# Mutating a minibinder against a DUF3016 protein

A tryptophan on a loop, followed directly by an arginine, marked the binding site on the target, a DUF3016 domain-containing protein from Burkholderiaceae. The binder was a helical miniprotein of 83 residues. All structures and effects on binding were computed predictions, not laboratory measurements.

Target sequence: MSRFSAYAVAMLATLGSALAAEPQPGALTITFIHPETYQDASKSYGYGSDPQVLDAIRQHLQKLAARELPAGYSLSIEILDIDLAGYVDWRYQGNVRVIRDATWPRMTLRYALRHGDETIASKQERINNMNFNWGVNLYGYSDPLRYEKAMLDDWFERAITRHLHS

Starting binder, the initial lead: MEEKLKKLQDALDALPKSKDKKKMFEKMEKKYSKLFEKAFDEQDLEIYESLMKNGNYKLAGEVAFNSVIRLSKREQAKEAAAQ

This is the structural model for those sequences.
């Protein structure tokens, strides 16, 4: 009987136990639909979407789902449009984003929340936060997507989290 | 489109300094009415008209300008796709 086989089995059992011991989060799928057509998802003036903006949105939704979406649930989100708070000012070489009170963030998304094969909620929705520039934002001033993250937090709570008890 | 954006931004930047904001805004609105009509979606038009009714010309101008920025990007995208 090989001593390497016993060691390898112990290592595999340890890895398997670690993977099996953690609660499995629900499944999240995020798809950006034609992101080249988004109204404003770029750090610079001009057409198109910035991959770093899309990645930040994806990562934030992943964090929300990891915290809130239990095993047995699945959530699919299709992002149809992103309109970041403010606008890139064409006058400053197209790389300064100006925030004003009427430049609130907006997003169009289509989502389906399922439990097993049962659809719990499914909707296409244009979300916004018209009050984005009032009060205290929980994300730091240096976070370029602080307004969008706050908007997504409110949406996730209203549209997803309230369905997840019992 | 860029020349229109520059002139519109300059007019909106001048609005807080105007002695008669309503008259100045109405003159600007008349000059750019076709551009605003093309730029607004239904929700933004409703918000714009409510702000105008309440005399909040600063926010009405912000709504309008933001809509025109979005229109400018859509038109650039159409031109790039047509090439």
């Amino acid at each position: 009987m090989s001593r390497f086989s016993a060691y390898a089995v112990a290592m595999l059992a340890t890895l398997g136990s670690a993977l099996a011991a953690e609660p499995q989060p629900g499944a999240l799928t995020i798809t950006f639909i034609h992101p080249e057509t988004y109204q404003d998802a770029s750090k610079s003036y001009g057409y198109g979407s910035d991959p770093q903006v899309l990645d930040a949105i994806r990562q934030h939704l992943q964090k929300l789902a990891a915290r809130e979406l239990p095993a047995g649930y699945s959530l699919s989100i299709e992002i149809l449009d992103i309109d970041l708070a403010g606008y890139v000012d064409w006058r400053y070489q197209g790389n300064v984003r100006v925030i004003r009170d009427a430049t609130w963030p907006r997003m169009t998304l289509r989502y389906a929340l399922r439990h097993g094969d049962e659809t719990i909620a499914s909707k296409q929705e244009r979300i916004n936060n018209m009050n984005f520039n009032w009060g205290v934002n929980l994300y730091g001033y240096s976070d370029p997507l602080r307004y969008e993250k706050a908007m997504l937090d409110d949406w996730f709570e209203r549209a997803i989290t309230r369905h997840l008890h019992s | 489109m860029e020349e229109k954006l520059k002139k519109l931004q300059d007019a909106l930047d001048a609005l807080p300094k105007s002695k008669d904001k309503k008259k100045m805004f109405e003159k600007m609105e008349k000059k750019y009415s076709k551009l605003f009509e093309k730029a607004f979606d239904e929700q933004d038009l409703e918000i714009y008209e409510s702000l105008m009714k309440n005399g909040n010309y600063k926010l009405a101008g912000e709504v309008a300008f933001n809509s025109v920025i979005r229109l400018s990007k859509r038109e650039q995208a159409k031109e790039a796709a047509a090439q």

## 1. p.Arg70Glu

The mutation p.Arg70Glu was predicted to disfavor complex formation. Binder Arg70, on helix 4, had rested against target Gln39 and formed a salt bridge with target Asp83, despite lying near the target's like-charged Arg106. With glutamate, the binder could not be placed reliably. Losing the attraction to Asp83 plausibly outweighed any benefit near Arg106. The starting design remained the current lead.

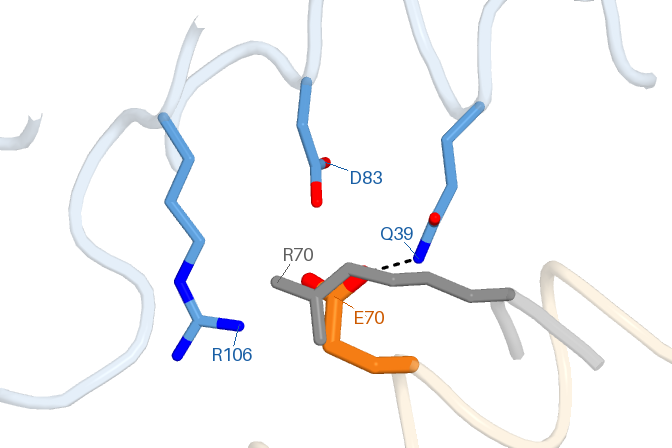
Binder p.Arg70Glu, with the old side chain in gray, the new in orange, and target Gln39, Asp83 and Arg106 in blue. Throughout, dashed lines are the polar contacts of just the one model drawn; a bond that most other predictions lack is treated as absent in the text.

## 2. p.Leu5Val + p.Gln9Trp

In predicted binding, p.Leu5Val + p.Gln9Trp was neither a gain nor a loss. On helix 1, binder Val5 settled against target Trp90, which leucine had only grazed. Binder Trp9 kept glutamine's contact with target Arg91 and also reached target Tyr87 and Arg100. The wider contact brought no evident net benefit, and neither mutation was kept.

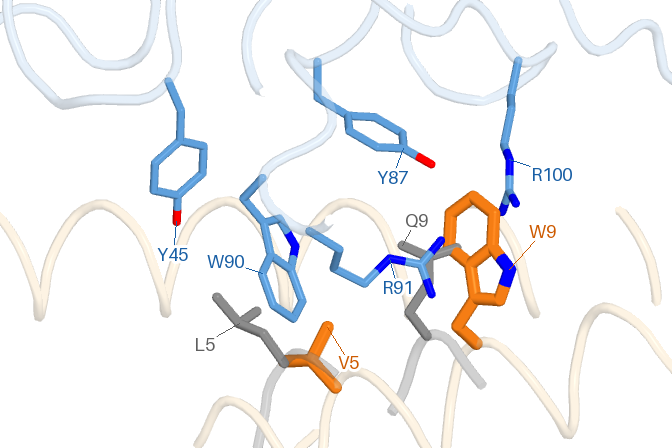
Binder p.Leu5Val + p.Gln9Trp beside target Tyr45, Tyr87, Trp90, Arg91 and Arg100.

## 3. p.Gln76Met

Predicted affinity for p.Gln76Met improved. Binder Gln76, on helix 4, had only brushed the target loop of Tyr45, Gly46 and Tyr47, whereas methionine packed against Tyr45 and Gly46. A long, flexible chain probably offered the tyrosine more nonpolar surface than an amide did. This candidate became the current lead.

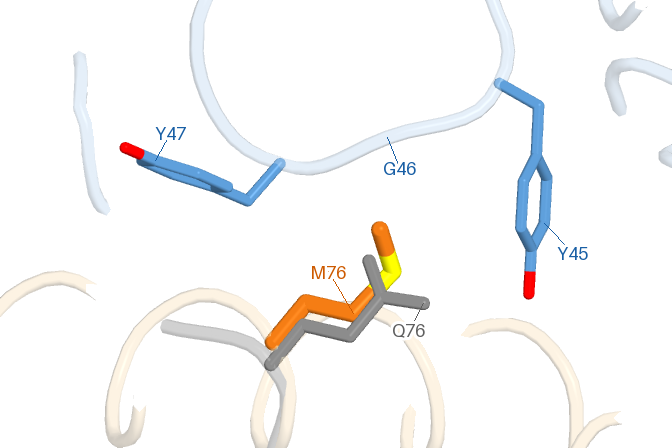
Binder p.Gln76Met beside target Tyr45, Gly46 and Tyr47.

## 4. p.Glu2Ile + p.Glu62Asp

What p.Glu2Ile + p.Glu62Asp did to modelled binding was weaken it sharply. Binder Glu2, on helix 1, had touched target Trp90. Binder Glu62, on helix 4, had lain against target Arg100 and Ala102 and hydrogen-bonded to the target backbone at Asp101 and Ala102. No dependable arrangement emerged for the mutant complex. Aspartate, one carbon shorter, may have fallen short of that backbone, but the two mutations' effects could not be separated. Both were dropped.

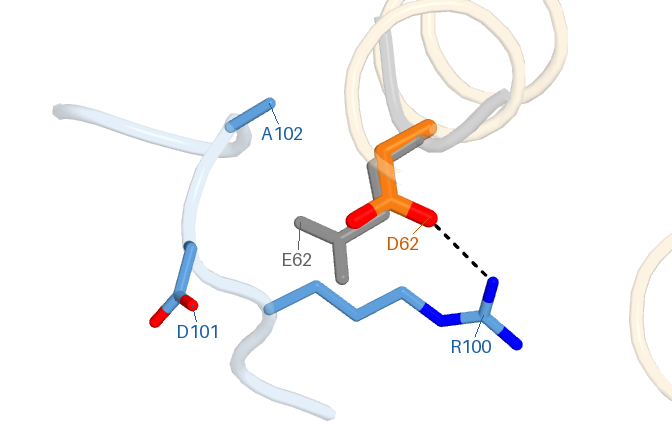
Binder p.Glu62Asp beside target Arg100, Asp101 and Ala102.

## 5. p.Arg70Ala

Incorporating p.Arg70Ala was expected to reduce affinity greatly. Alanine had neither the charge to pair with target Asp83 nor arginine's reach toward target Gln39, and the binder's position became uncertain. Relief of repulsion from target Arg106 apparently could not compensate. The current lead stood.

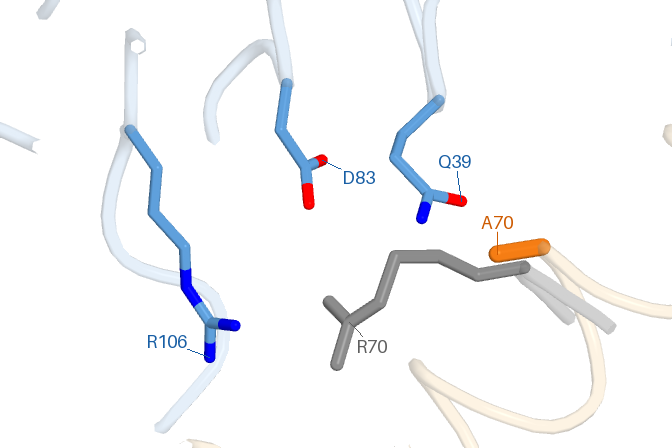
Binder p.Arg70Ala beside target Gln39, Asp83 and Arg106.

## 6. p.Glu62Phe

For p.Glu62Phe, the direction of predicted binding was steeply downward. Phenylalanine could not accept the hydrogen bonds that glutamate had received from the backbone of target Asp101 and Ala102, and no trustworthy complex resulted. This lone mutation suggested that the loop suited a slender polar partner better than a bulky ring. Binder Glu62 was retained.

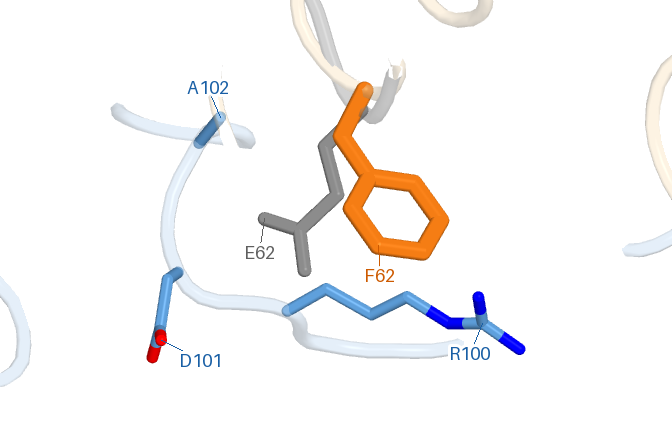
Binder p.Glu62Phe beside target Arg100, Asp101 and Ala102.

## 7. p.Arg70Thr

By prediction, p.Arg70Thr disfavored complex formation. Threonine still met target Gln39 but lacked the salt bridge to target Asp83. Elsewhere, binder Arg74 lost a hydrogen bond to Gln39, while binder Asp13 gained a salt bridge to target Arg91. Glutamate, alanine and threonine had all fared worse here, suggesting a need for arginine's length, its charge or both. The current lead was unchanged.

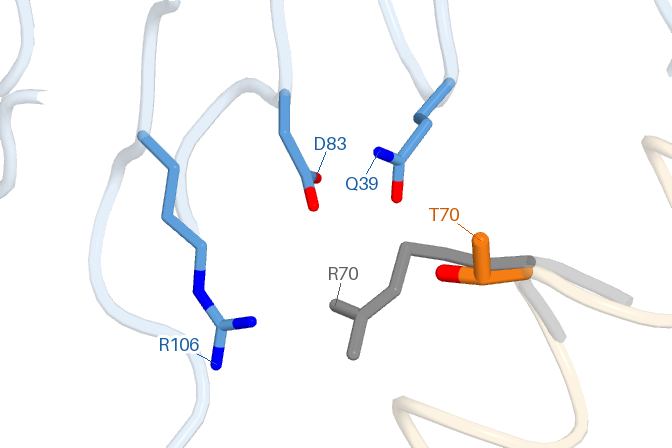
Binder p.Arg70Thr beside target Gln39, Asp83 and Arg106.

## 8. p.Ala77Ile

In terms of computed binding, p.Ala77Ile was an improvement over the current lead. On helix 4, alanine had contacted target Tyr47, and isoleucine extended to target Thr37 as well, probably filling space between them. Other contacts shifted too: among them, binder Asp41 gained a salt bridge to target Arg106, and binder Gln43 lost its hydrogen bond to target Arg126. The mutation was carried forward with p.Gln76Met.

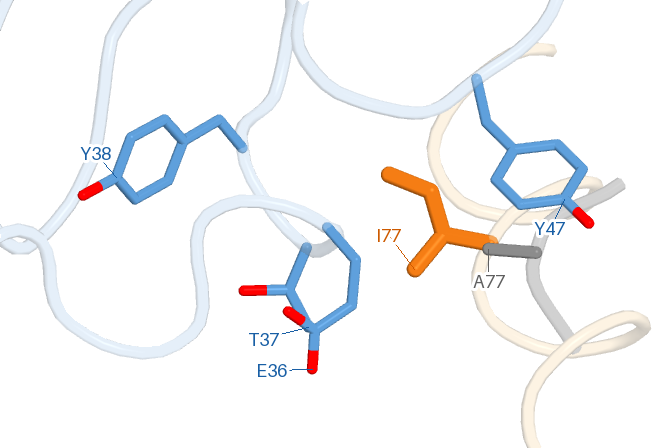
Binder p.Ala77Ile beside target Glu36, Thr37, Tyr38 and Tyr47.

## 9. p.Asn66Ser + p.Ala81Leu

Expected affinity for p.Asn66Ser + p.Ala81Leu improved. Both positions lay on helix 4. Binder Asn66 had leaned on target Thr103, whereas the smaller serine hydrogen-bonded to the backbone of target Ala102. Binder Leu81 skimmed target Glu36 and Thr37, where alanine had made no lasting contact. The hydrogen bond was a plausible contributor, but neither mutation was tested alone. Both entered the current lead.

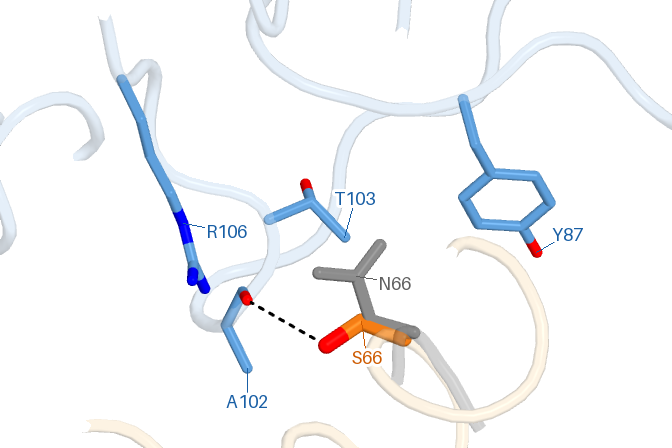
Binder p.Asn66Ser beside target Tyr87, Ala102, Thr103 and Arg106.

## 10. p.Asp44Thr + p.Ile77Phe

The pair p.Asp44Thr + p.Ile77Phe weakened predicted binding severely. Binder Asp44, on helix 3, had formed a salt bridge with target Arg106, while the neutral threonine found no consistent partner. Binder Phe77 retained target Tyr47 but lost isoleucine's contact with target Thr37, and binder Ser66 lost its backbone hydrogen bond. The missing charge, an ill-fitting ring or both could have been responsible. The candidate was set aside.

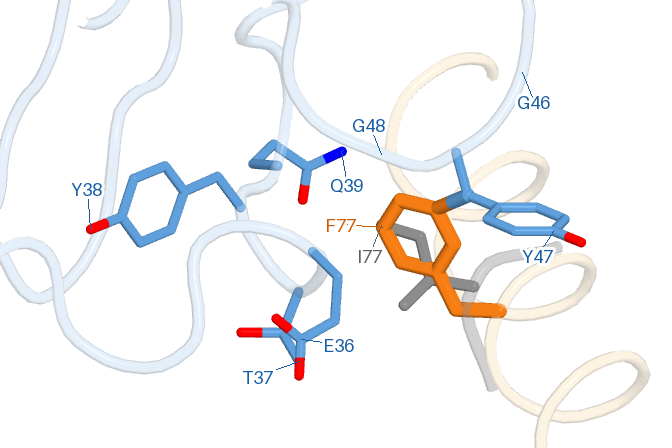
Binder p.Ile77Phe among target residues including Thr37, Gln39 and Tyr47.

## 11. p.Ile47Val

Incorporating p.Ile47Val did not appreciably alter predicted affinity. Binder Ile47, on helix 3, had touched target Trp104 and Met130, while the shorter valine reached only Trp104. The methionine contact therefore seemed dispensable. The current lead kept isoleucine.

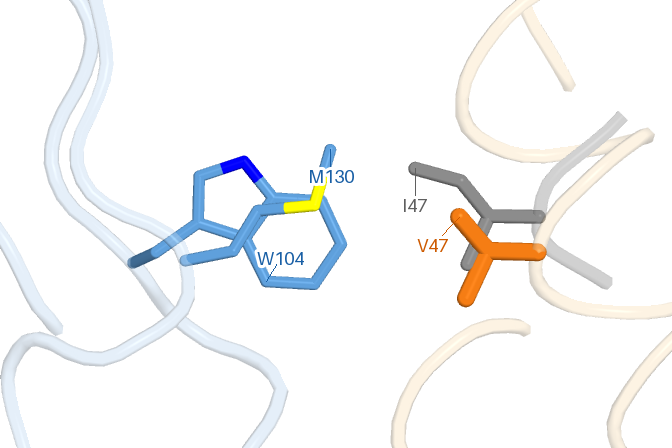
Binder p.Ile47Val beside target Trp104 and Met130.

## 12. p.Val63Ile

For p.Val63Ile, modelled binding moved in no clear direction. Binder Val63, on helix 4, had sat against target Ala102 and Trp104, and isoleucine kept only Trp104. Binder Ser66 lost its hydrogen bond to Ala102 as binder Ser72 gained one to target Tyr45, possibly an even trade. Valine stayed.

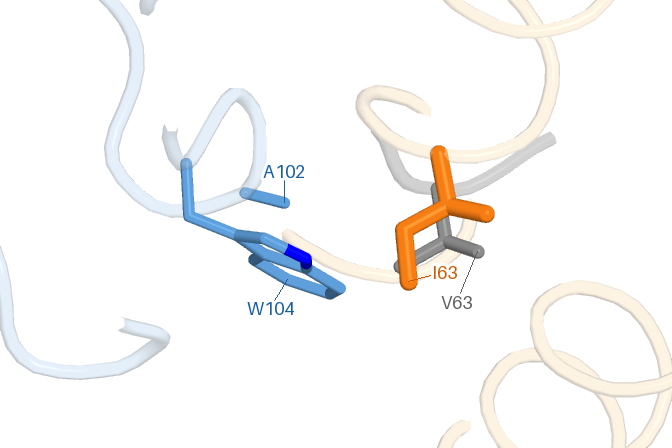
Binder p.Val63Ile beside target Ala102 and Trp104.

## 13. p.Met76Lys

The mutation p.Met76Lys was predicted to leave complex formation essentially unaffected. Lysine still lay against target Tyr45, although its contact with target Gly46 and some packing elsewhere lapsed. Its long hydrocarbon stem may have stood in for methionine along the tyrosine. Methionine remained in the current lead.

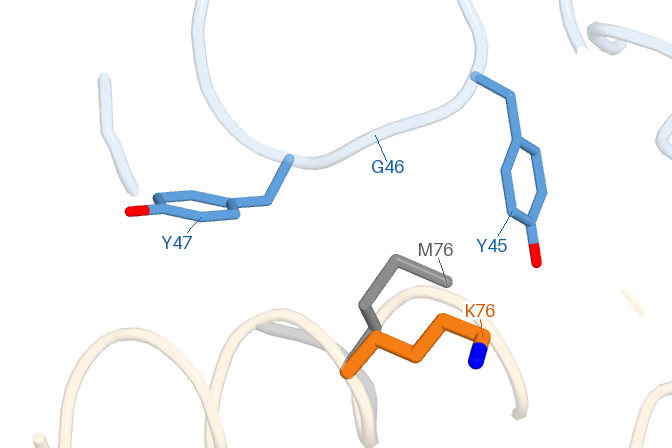
Binder p.Met76Lys beside target Tyr45, Gly46 and Tyr47.

## 14. p.Lys6Arg

In predicted binding, p.Lys6Arg was a step up from the current lead. Direct contacts explained little: on helix 1, lysine had grazed target Trp90, and arginine only grazed target Trp90 and Arg91. Elsewhere, binder Glu2 gained a hydrogen bond to target Tyr45. Binder Glu62 gained a salt bridge to target Arg100, giving up both its backbone hydrogen bond and its like-charge proximity to target Asp101, while binder Lys58 came near the positive Arg100. The benefit may thus have been indirect. The mutation was kept.

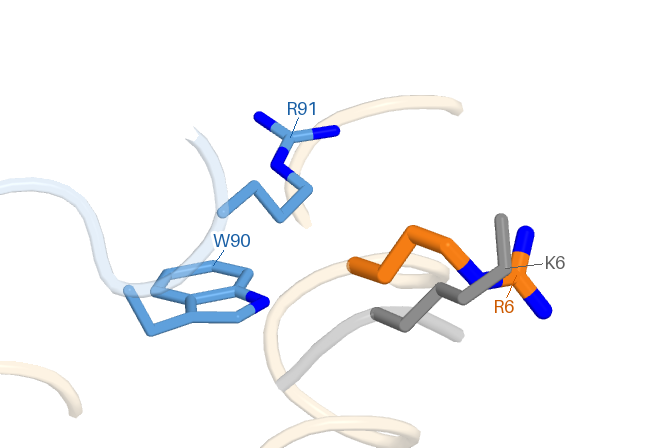
Binder p.Lys6Arg beside target Trp90 and Arg91.

## 15. p.Ile47Asn

Computed affinity for p.Ile47Asn was about unaltered. The polar asparagine made only glancing contact with target Trp104 and Met130, where isoleucine had packed, and binder Met76 lost contact with target Gly46. As with valine, close packing at this position appeared to matter little. The mutation was not adopted.

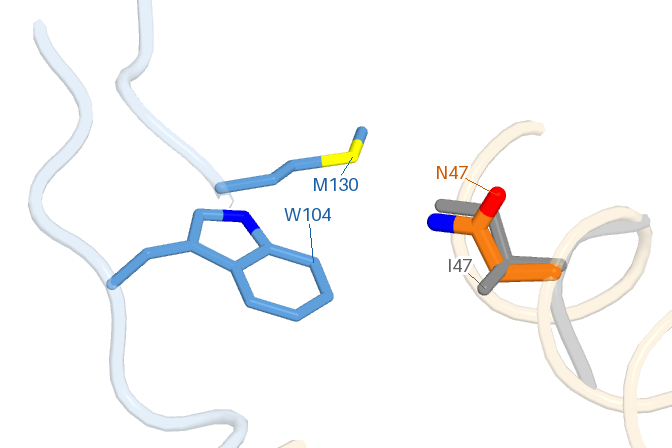
Binder p.Ile47Asn beside target Trp104 and Met130.

## The final lead

The best design carried p.Lys6Arg + p.Asn66Ser + p.Gln76Met + p.Ala77Ile + p.Ala81Leu and ranked far above the start in predicted binding.

Final sequence: MEEKLRKLQDALDALPKSKDKKKMFEKMEKKYSKLFEKAFDEQDLEIYESLMKNGNYKLAGEVAFSSVIRLSKREMIKEALAQ

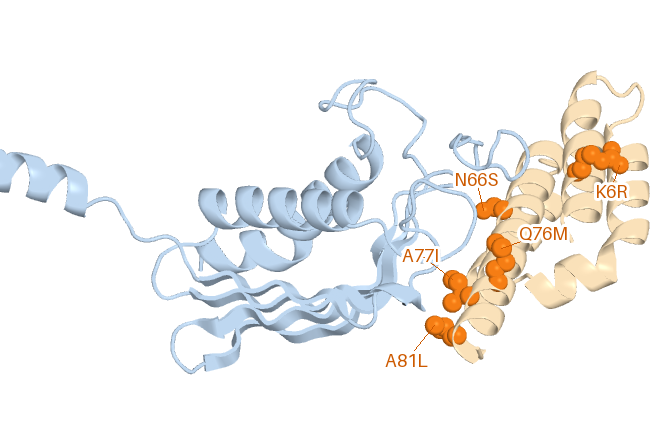
The whole final complex, with the target in pale blue, the binder in pale orange, and side chains differing from the start as orange spheres.

## What the predictions favored

The predictions favored an interface carried mainly by binder helix 4, with glutamate at position 62 facing the target's Arg100 loop and arginine at 70 beside target Gln39. Every candidate that replaced either fared worse. The final model did not show the salt bridge from binder Arg70 to target Asp83, so that pairing may not have been arginine's whole value.

Further along, the models preferred a long, flexible side chain at binder position 76 against target Tyr45, and isoleucine over alanine at 77 near target Thr37. Binder Ser66 and Leu81 were supported only as a pair. On helix 1, arginine outranked lysine at position 6, for uncertain reasons. Binder position 47 tolerated valine or asparagine, and 63 tolerated isoleucine.

The binder changes to avoid, by prediction, were a short or acidic residue at 70 and phenylalanine at 62. Paired mutations also cast suspicion on shortening binder Glu62, replacing binder Glu2, placing a ring at 77 and removing the acid at 44 opposite target Arg106.